Designing a small binder for a bacterial ribonuclease domain protein

A histidine flanked by a proline and an arginine sits in a loop of the target, a ribonuclease domain-containing protein from Gammaproteobacteria. Its ring offers both a flat face for packing and nitrogens for hydrogen bonding.

The target sequence is: MKKFLLILLVLAGIYHFQGSNLSDSFNGGSQQAVTQQSDSLPQHLSAQERELQKTLLRIRDNGPFPYDRDGITFHNRERLLPIKPSGYYREYTVDTPGLPHRGPRRVVTGGNPPDVYYYTEDHYSSFRIISGAQ

The starting binder, a helical protein of 64 residues, is: QPEPLSLDEYYKKMKTEGPEPALEQFFEYPAPGEDLEDAFIHLFARASKKDQPKLDELYEKLKQ

Here is the predicted structure of the unmutated complex.
């Protein structure tokens, strides 16, 4: 218990640095030239795209899944996805190689069997629609 | 007398009261079966790219 409180204080210190002093300098246009307006696309699948495709294949094949929490109900707490009855959405992990945890990437399916797929790279802060595995 | 938090309640508390009170309550009094890894990842995903490696080191210590 007290070790948790100490660890939370360290996390709060890290979060404070991100939130209060430097927040405007890391994303978007605040750095003035970080985002390129380029039409050149990757000529091959990125490592991230390969991990996404692996997850989509596991969903199509109904497993096996690498994590116990794969396939559990996604609750749509932020209401960013269409409002549906409880149990309509399920979530699945998309690995980010090199992390000591499951990372922030997920596929969220709707329907049973799935008829819609959403992808988040930021632990449910934003989604885009994707296609299922072929 | 903090109440045990579900993951839903943790996320709502983060939005309304900020991440520090929510994490403190969630990790001290988690509802049975709740995923502490997801709570950590939620914070991790919102941290800067510069801070994310530091959070990963802390996560390794939490797993001990």
């Amino acid at each position: 218990m007290k070790k948790f409180l100490l660890i939370l204080l360290v996390l709060a210190g890290i979060y404070h640095f991100q939130g209060s002093n430097l927040s405007d300098s890391f994303n978007g246009g605040s750095q003035q030239a970080v985002t390129q307006q380029s039409d050149s696309l990757p000529q091959h699948l990125s490592a991230q795209e390969r991990e996404l495709q692996k997850t989509l294949l596991r969903i199509r094949d109904n497993g096996p899944f690498p994590y116990d929490r794969d396939g559990i109900t996604f609750h749509n707490r932020e209401r960013l996805l269409p409002i549906k009855p409880s149990g309509y959405y399920r979530e699945y992990t998309v690995d980010t190689p090199g992390l000591p945890h499951r990372g922030p990437r997920r596929v969220v399916t709707g329907g049973n069997p799935p008829d819609v797929y959403y992808y988040t790279e930021d632990h449910y802060s934003s989604f885009r629609i994707i296609s299922g595995a072929q | 007398q903090p109440e045990p938090l579900s993951l839903d309640e943790y996320y709502k508390k983060m939005k309304t009261e900020g991440p520090e009170p929510a994490l403190e309550q969630f990790f001290e009094y988690p509802a049975p079966g709740e995923d502490l890894e997801d709570a950590f990842i939620h914070l991790f995903a919102r941290a800067s790219k510069k801070d994310q490696p530091k959070l990963d080191e802390l996560y390794e210590k939490l797993k001990q």

That histidine is the target's His101, and the binder's third and fourth helices lie against its loop. All structures and effects on binding here are computed predictions, not measurements. Each variant carries mutations in the template, meaning the best binder so far.

Could Leu7Asp with Asp56Lys boost the binder's predicted affinity for the target? No, the pair likely reduces it greatly, and no reliable binding arrangement emerges. Binder Leu7, in helix 1, has no steady target contact, whereas Asp56, in helix 4, rests on target Pro100 and hydrogen bonds to His101. A long, positive lysine may not suit that spot, though a charge replacing Leu7 could also disturb the fold.

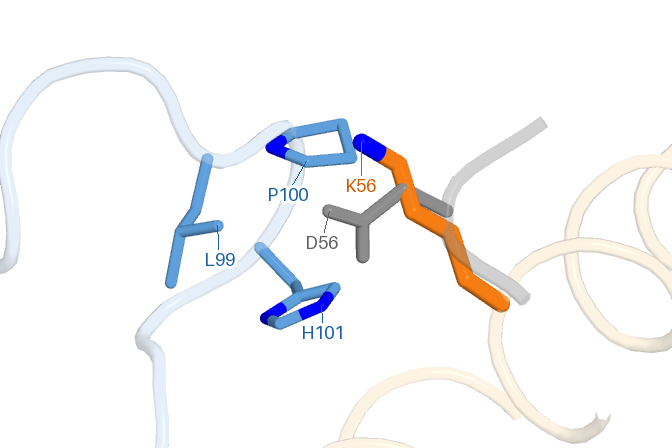
Asp56Lys is overlaid on the template's pose, with the old side chain gray, the new one orange, and target Leu99, Pro100 and His101 blue. Only one of the repeated predictions is pictured each time, with dashes for its possible hydrogen bonds; the discussion ignores those that don't recur across predictions.

Is the variant with His42Phe and Glu60Met expected to keep, gain or lose binding? It is expected to gain, and becomes the template. In helix 3, Phe42 trades a hydrogen bond to target His123 for packing against it, while Met60, in helix 4, keeps the contact with target Pro100. The binder shifts, its Arg46 reaching the backbone of target His123 and its Asp35 losing salt bridges. Nonpolar side chains plausibly suit both target rings, but neither mutation can be credited alone.

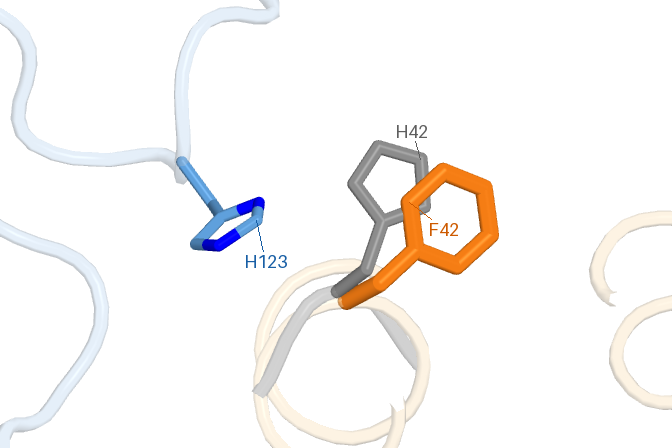
His42Phe is shown beside target His123.

For Asp56Phe, in which direction does predicted binding move? Steeply downward. Phenylalanine still touches target Pro100 but cannot keep the hydrogen bond to His101. The binder shifts, and its Ile41 and Phe44 also lose that histidine, suggesting that the bulky ring unsettles neighboring contacts.

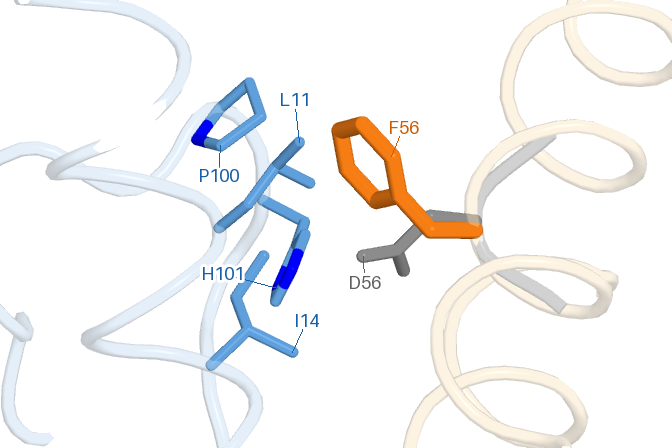
Asp56Phe is shown with target Leu11, Ile14, Pro100 and His101, the old binder overlaid on the new pose.

Does modelled binding get worse or better with Asp38Pro? Far worse, with no dependable placement of the binder. Its Asp38, in helix 3, forms salt bridges with target Arg69, Arg102 and Arg106. Proline removes the charge that matches this cluster and may also distort the helix.

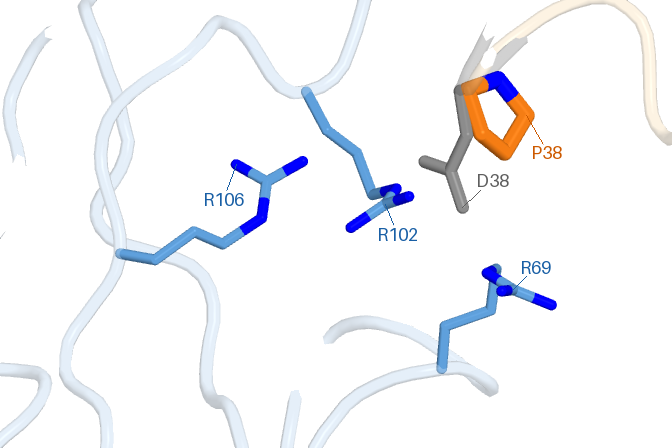
Asp38Pro is overlaid on the template's pose near target Arg69, Arg102 and Arg106.

Would Ile41Asn compromise the binder's predicted hold? Yes, it likely would. Binder Ile41, in helix 3, nestles against the target's His101 to Pro104 stretch and His123. Asparagine adds hydrogen bonds to target His101 and the Gly103 backbone but gives up much of that packing, apparently a poor exchange.

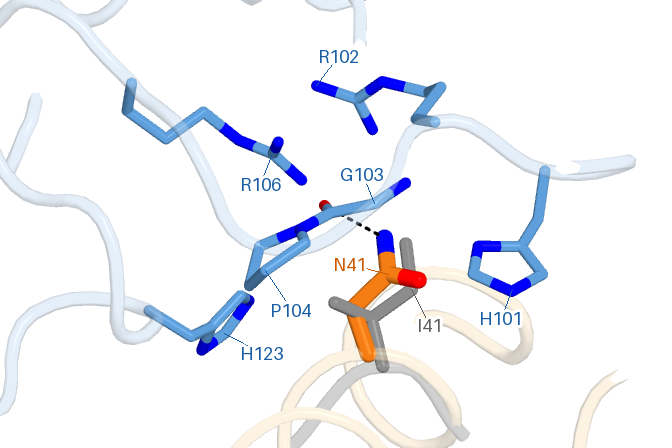
Ile41Asn is shown among target His101, Gly103, Pro104 and His123.

How would Asp35Glu, Tyr59Phe and Lys63Val together change the interaction? They are predicted to weaken it. Glu35, in a binder loop, stays against target Arg69 and adds a salt bridge to Arg102. In helix 4, Phe59 retains the tyrosine's packing with target Pro100 and His101, while Val63 loses a glancing contact with Pro100. These small changes do not explain the decline.

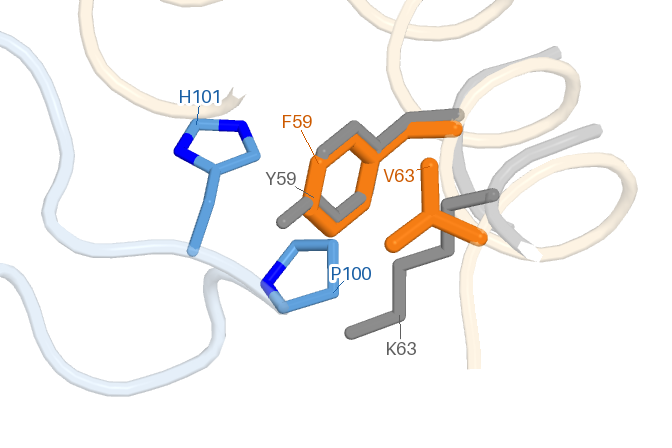
Tyr59Phe and Lys63Val appear with target Pro100 and His101, the old binder overlaid on the new pose.

Could Asp38Val with Phe40Val boost predicted affinity? No, it falls sharply, and the binder's position becomes uncertain. The variant removes both the acid facing the target's arginines and a helix 3 ring lying against target His101. Either loss could contribute, as could valine's low preference for helices.

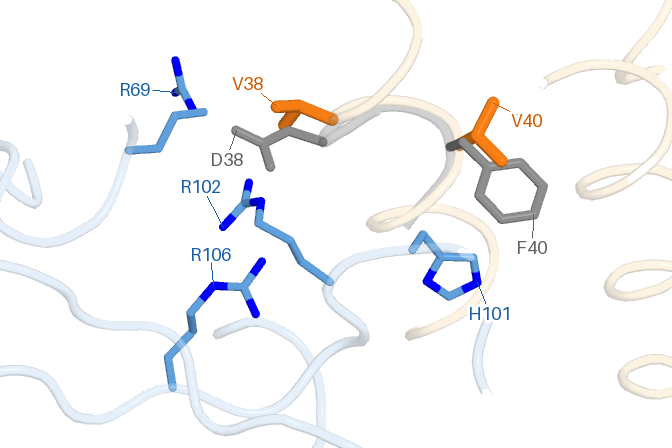
Asp38Val and Phe40Val are overlaid on the template's pose near target Arg69, His101, Arg102 and Arg106.

Should a variant with Glu37Leu, Ile41Leu and Asp56Met keep, gain or lose binding? It is predicted to lose heavily, yielding no convincing complex. Binder Glu37, in helix 3, pairs with the charge of target Arg102 and hydrogen bonds to its backbone, and leucine can do neither. With position 41 reshaped and the acid at 56 gone too, the blame cannot be apportioned.

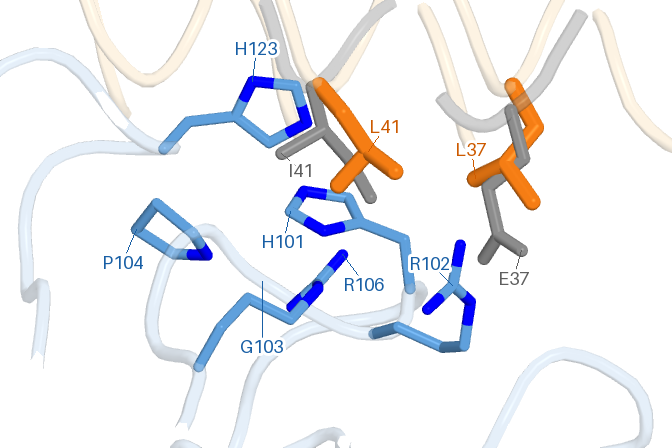
Ile41Leu and Glu37Leu are overlaid on the template's pose near target His101, Arg102, Pro104 and His123.

For Glu37Arg, Ile41Asn and Tyr59Asn combined, which way does computed binding go? Far downward, with no settled pose. Ile41Asn is already unfavorable alone. Here the binder also puts a positive charge near target Arg102 and loses the ring covering target Pro100 and His101, which probably compounds the damage.

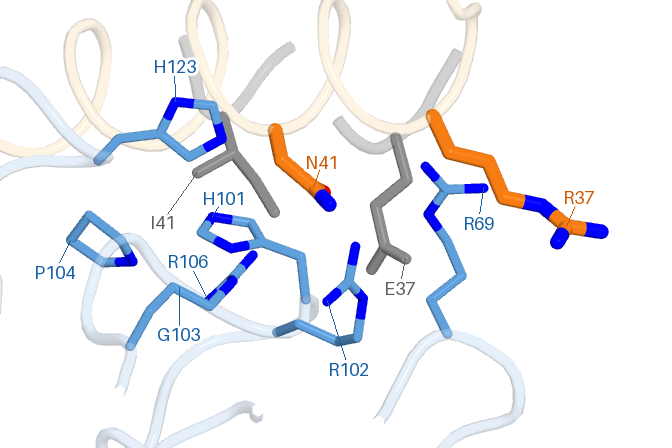
Ile41Asn and Glu37Arg are overlaid on the template's pose near target Arg69, His101, Arg102 and His123.

Is binding predicted to get worse or better with Ile41Asp, Phe44Ser and Leu55Ile? Much worse, and the binder cannot be reliably placed. Its Phe44, in helix 3, lies against target Leu99, His101 and Pro104, forming a nonpolar patch with binder Ile41. Making both polar is the likeliest cause, since binder Leu55, in helix 4, has no steady target contact in this template.

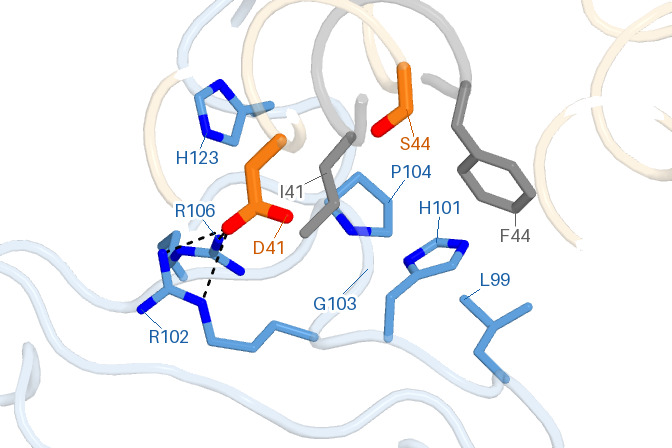
Ile41Asp and Phe44Ser are shown with target Leu99, His101, Pro104 and His123.

Would Asp56Glu compromise the modelled hold on the target? Yes, it likely loosens it. Glutamate preserves the charge, the contact with target Pro100 and the hydrogen bond to His101. However, binder Ile41 loses target His101, and binder Phe44 loses target Leu99 and Pro104, so the extra length seems to cost packing nearby.

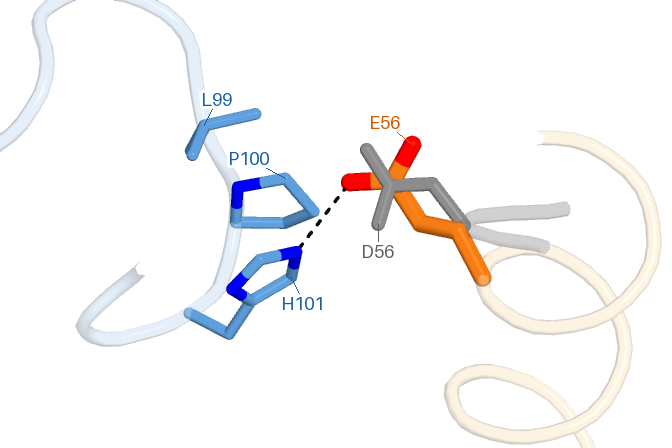
Asp56Glu is shown beside target Leu99, Pro100 and His101.

How would Ala45Tyr with Asp56Tyr change the interaction? Predicted binding stays about level, and the template is kept. In a shifted pose, binder Tyr56 leaves target Pro100 and His101 for target Ile7. In helix 3, where Ala45 only grazes the target, Tyr45 meets its His101, Gly103 and Pro104. This new packing may offset the losses, though neither mutation is tested alone.

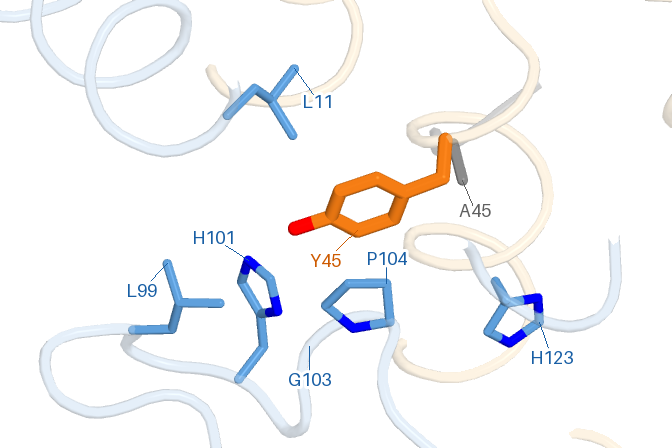
Ala45Tyr appears with target His101, Gly103 and Pro104, the old binder overlaid on the new pose.

Could Asp56Val raise the expected affinity? No, it likely lowers it drastically, leaving no trustworthy pose. Valine is close to aspartate in size, but it is branched and cannot hydrogen bond to target His101. Being short is apparently not enough here.

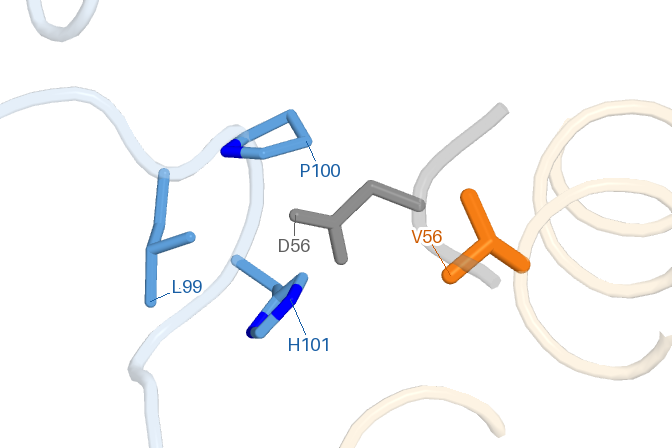
Asp56Val is shown near target Leu99, Pro100 and His101.

Is the Phe44Met variant expected to keep, gain or lose binding? It is expected to lose binding. The phenylalanine spans target Leu99, His101 and Pro104, whereas methionine only brushes His101. Both are nonpolar, so the ring's broad shape probably matters.

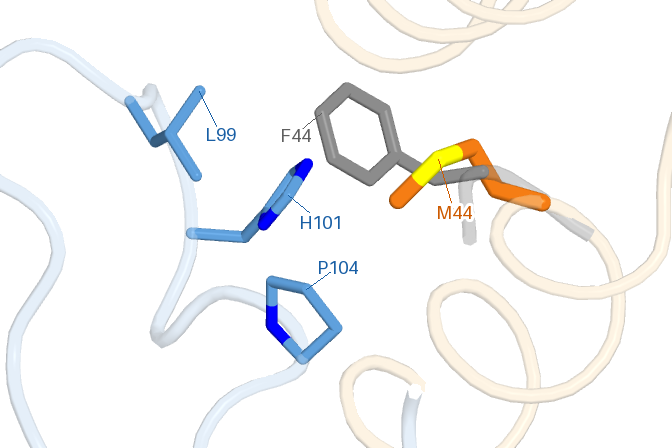
Phe44Met is shown with target Leu99, His101 and Pro104.

For Asp8Ala, Asp38Glu and Ala47His together, what is the direction of any predicted change? Upward: binding improves, and all three enter the template. Binder Glu38 keeps the salt bridges to target Arg69, Arg102 and Arg106 and adds a hydrogen bond to His123, despite lying near the target's like-charged Glu91. Binder positions 8, in helix 1, and 47, in a loop, make no steady target contact before or after. Glutamate's reach is thus a plausible explanation, though no variant isolates it.

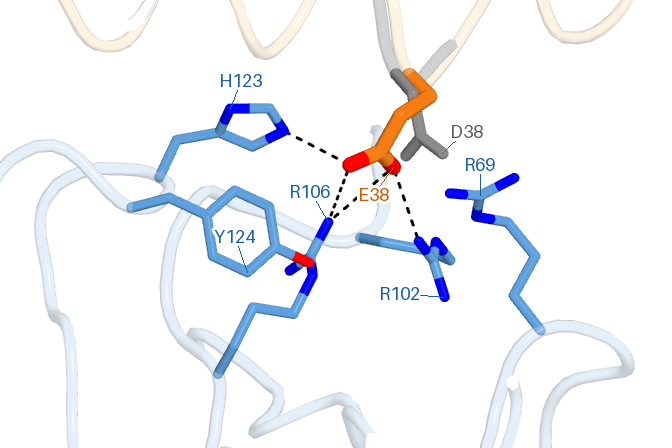
Asp38Glu appears with target Arg69, Arg102, Arg106 and His123, the old binder overlaid on the new pose.

Does computed binding get worse or better with Phe26Leu? Better, most likely, and the mutation is carried forward. Neither side chain at this helix 2 position steadily touches the target, so contacts do not explain the gain. A change in the binder's own packing is one possibility.

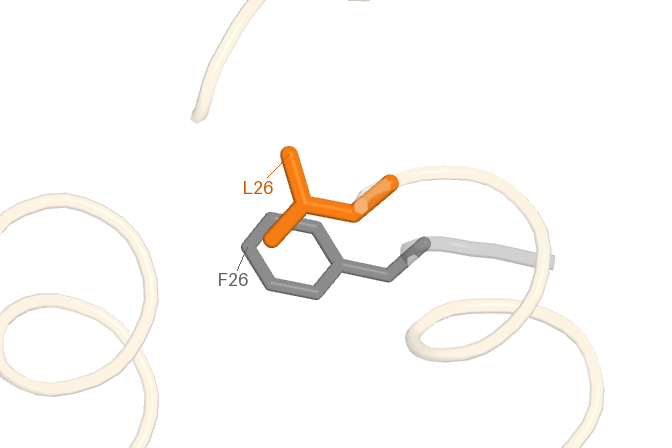
Phe26Leu is shown with no target residue close enough to draw.

Would Glu38Tyr compromise the predicted hold? Yes, severely. Tyrosine lies against target His123, but the hydrogen bond to that residue and the salt bridges to the arginines disappear. A neutral ring seems a poor substitute for an acid amid so much positive charge.

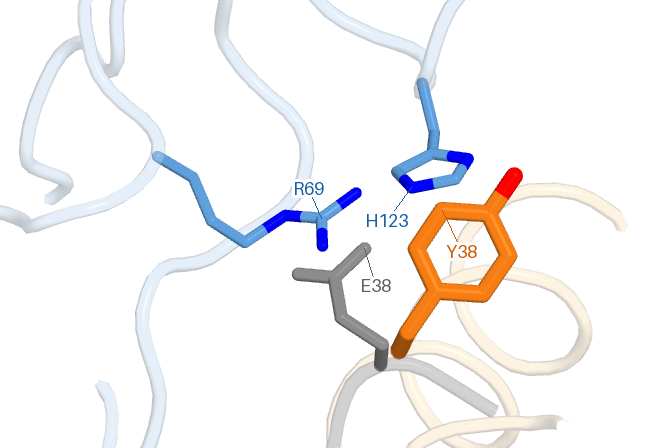
Glu38Tyr appears with target Arg69 and His123, the old binder overlaid on the new pose.

How would Glu38Val change the modelled interaction? It would weaken it greatly. Valine scarcely reaches target Arg69 and Arg102 and forms no salt bridges. Binder Asp35 also loses its bridge to target Arg69, and binder Phe42 its contact with target His123, suggesting that the glutamate helps seat its neighbors.

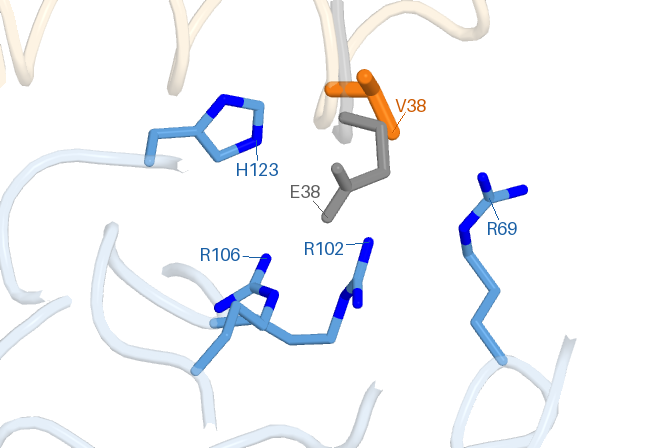
Glu38Val is shown among target Arg69, Arg102, Arg106 and His123.

Could Glu37Lys boost predicted affinity? No, it drops steeply, and no credible complex remains. In the template, Glu37 lies against target His101 and Arg102 and accepts a hydrogen bond from the Arg102 backbone. Lysine cannot accept that bond and is probably repelled by the arginine.

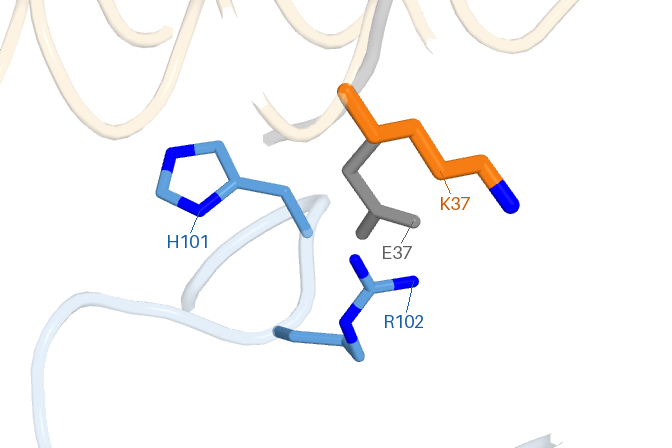
Glu37Lys is overlaid on the template's pose beside target His101 and Arg102.

The best design overall carries Asp8Ala, Phe26Leu, Asp38Glu, His42Phe, Ala47His and Glu60Met. It is predicted to bind far better than the starting binder, through a confidently modelled interface.

Its sequence is: QPEPLSLAEYYKKMKTEGPEPALEQLFEYPAPGEDLEEAFIFLFARHSKKDQPKLDELYMKLKQ

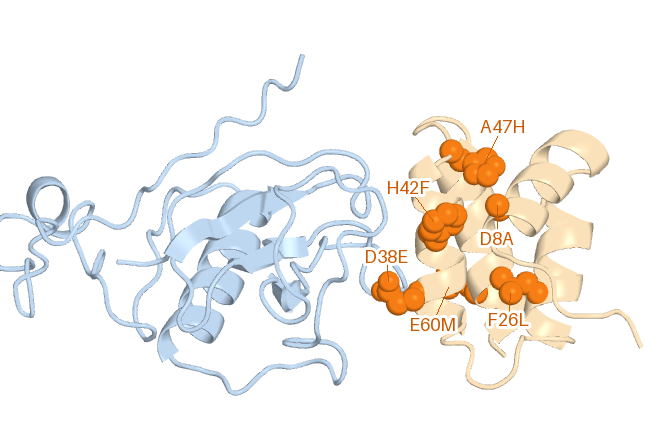
The whole final complex shows the target in pale blue and the binder in pale orange, with side chains that differ from the start as orange spheres.

The predictions favor a binder that brings acids to the target's arginines and nonpolar packing to its histidines and prolines. Binder position 38 needs an acid, glutamate in the best design, facing target Arg69, Arg102 and Arg106, while binder Glu37 engages the Arg102 backbone. Isoleucine at 41 and phenylalanine at 44 cover the target loop from Leu99 to Pro104. At 56, a short aspartate bonding to target His101 outperforms every single replacement tried. Binder Phe42 against target His123 and binder Met60 against target Pro100 are favored as a pair, and the rings at binder positions 40 and 59 complete the packing around His101.

The predictions disfavor a positive charge at 37, a neutral residue at 38, a polar one at 41, loss of the ring at 44, and a longer or nonpolar side chain at 56 without compensating contacts elsewhere.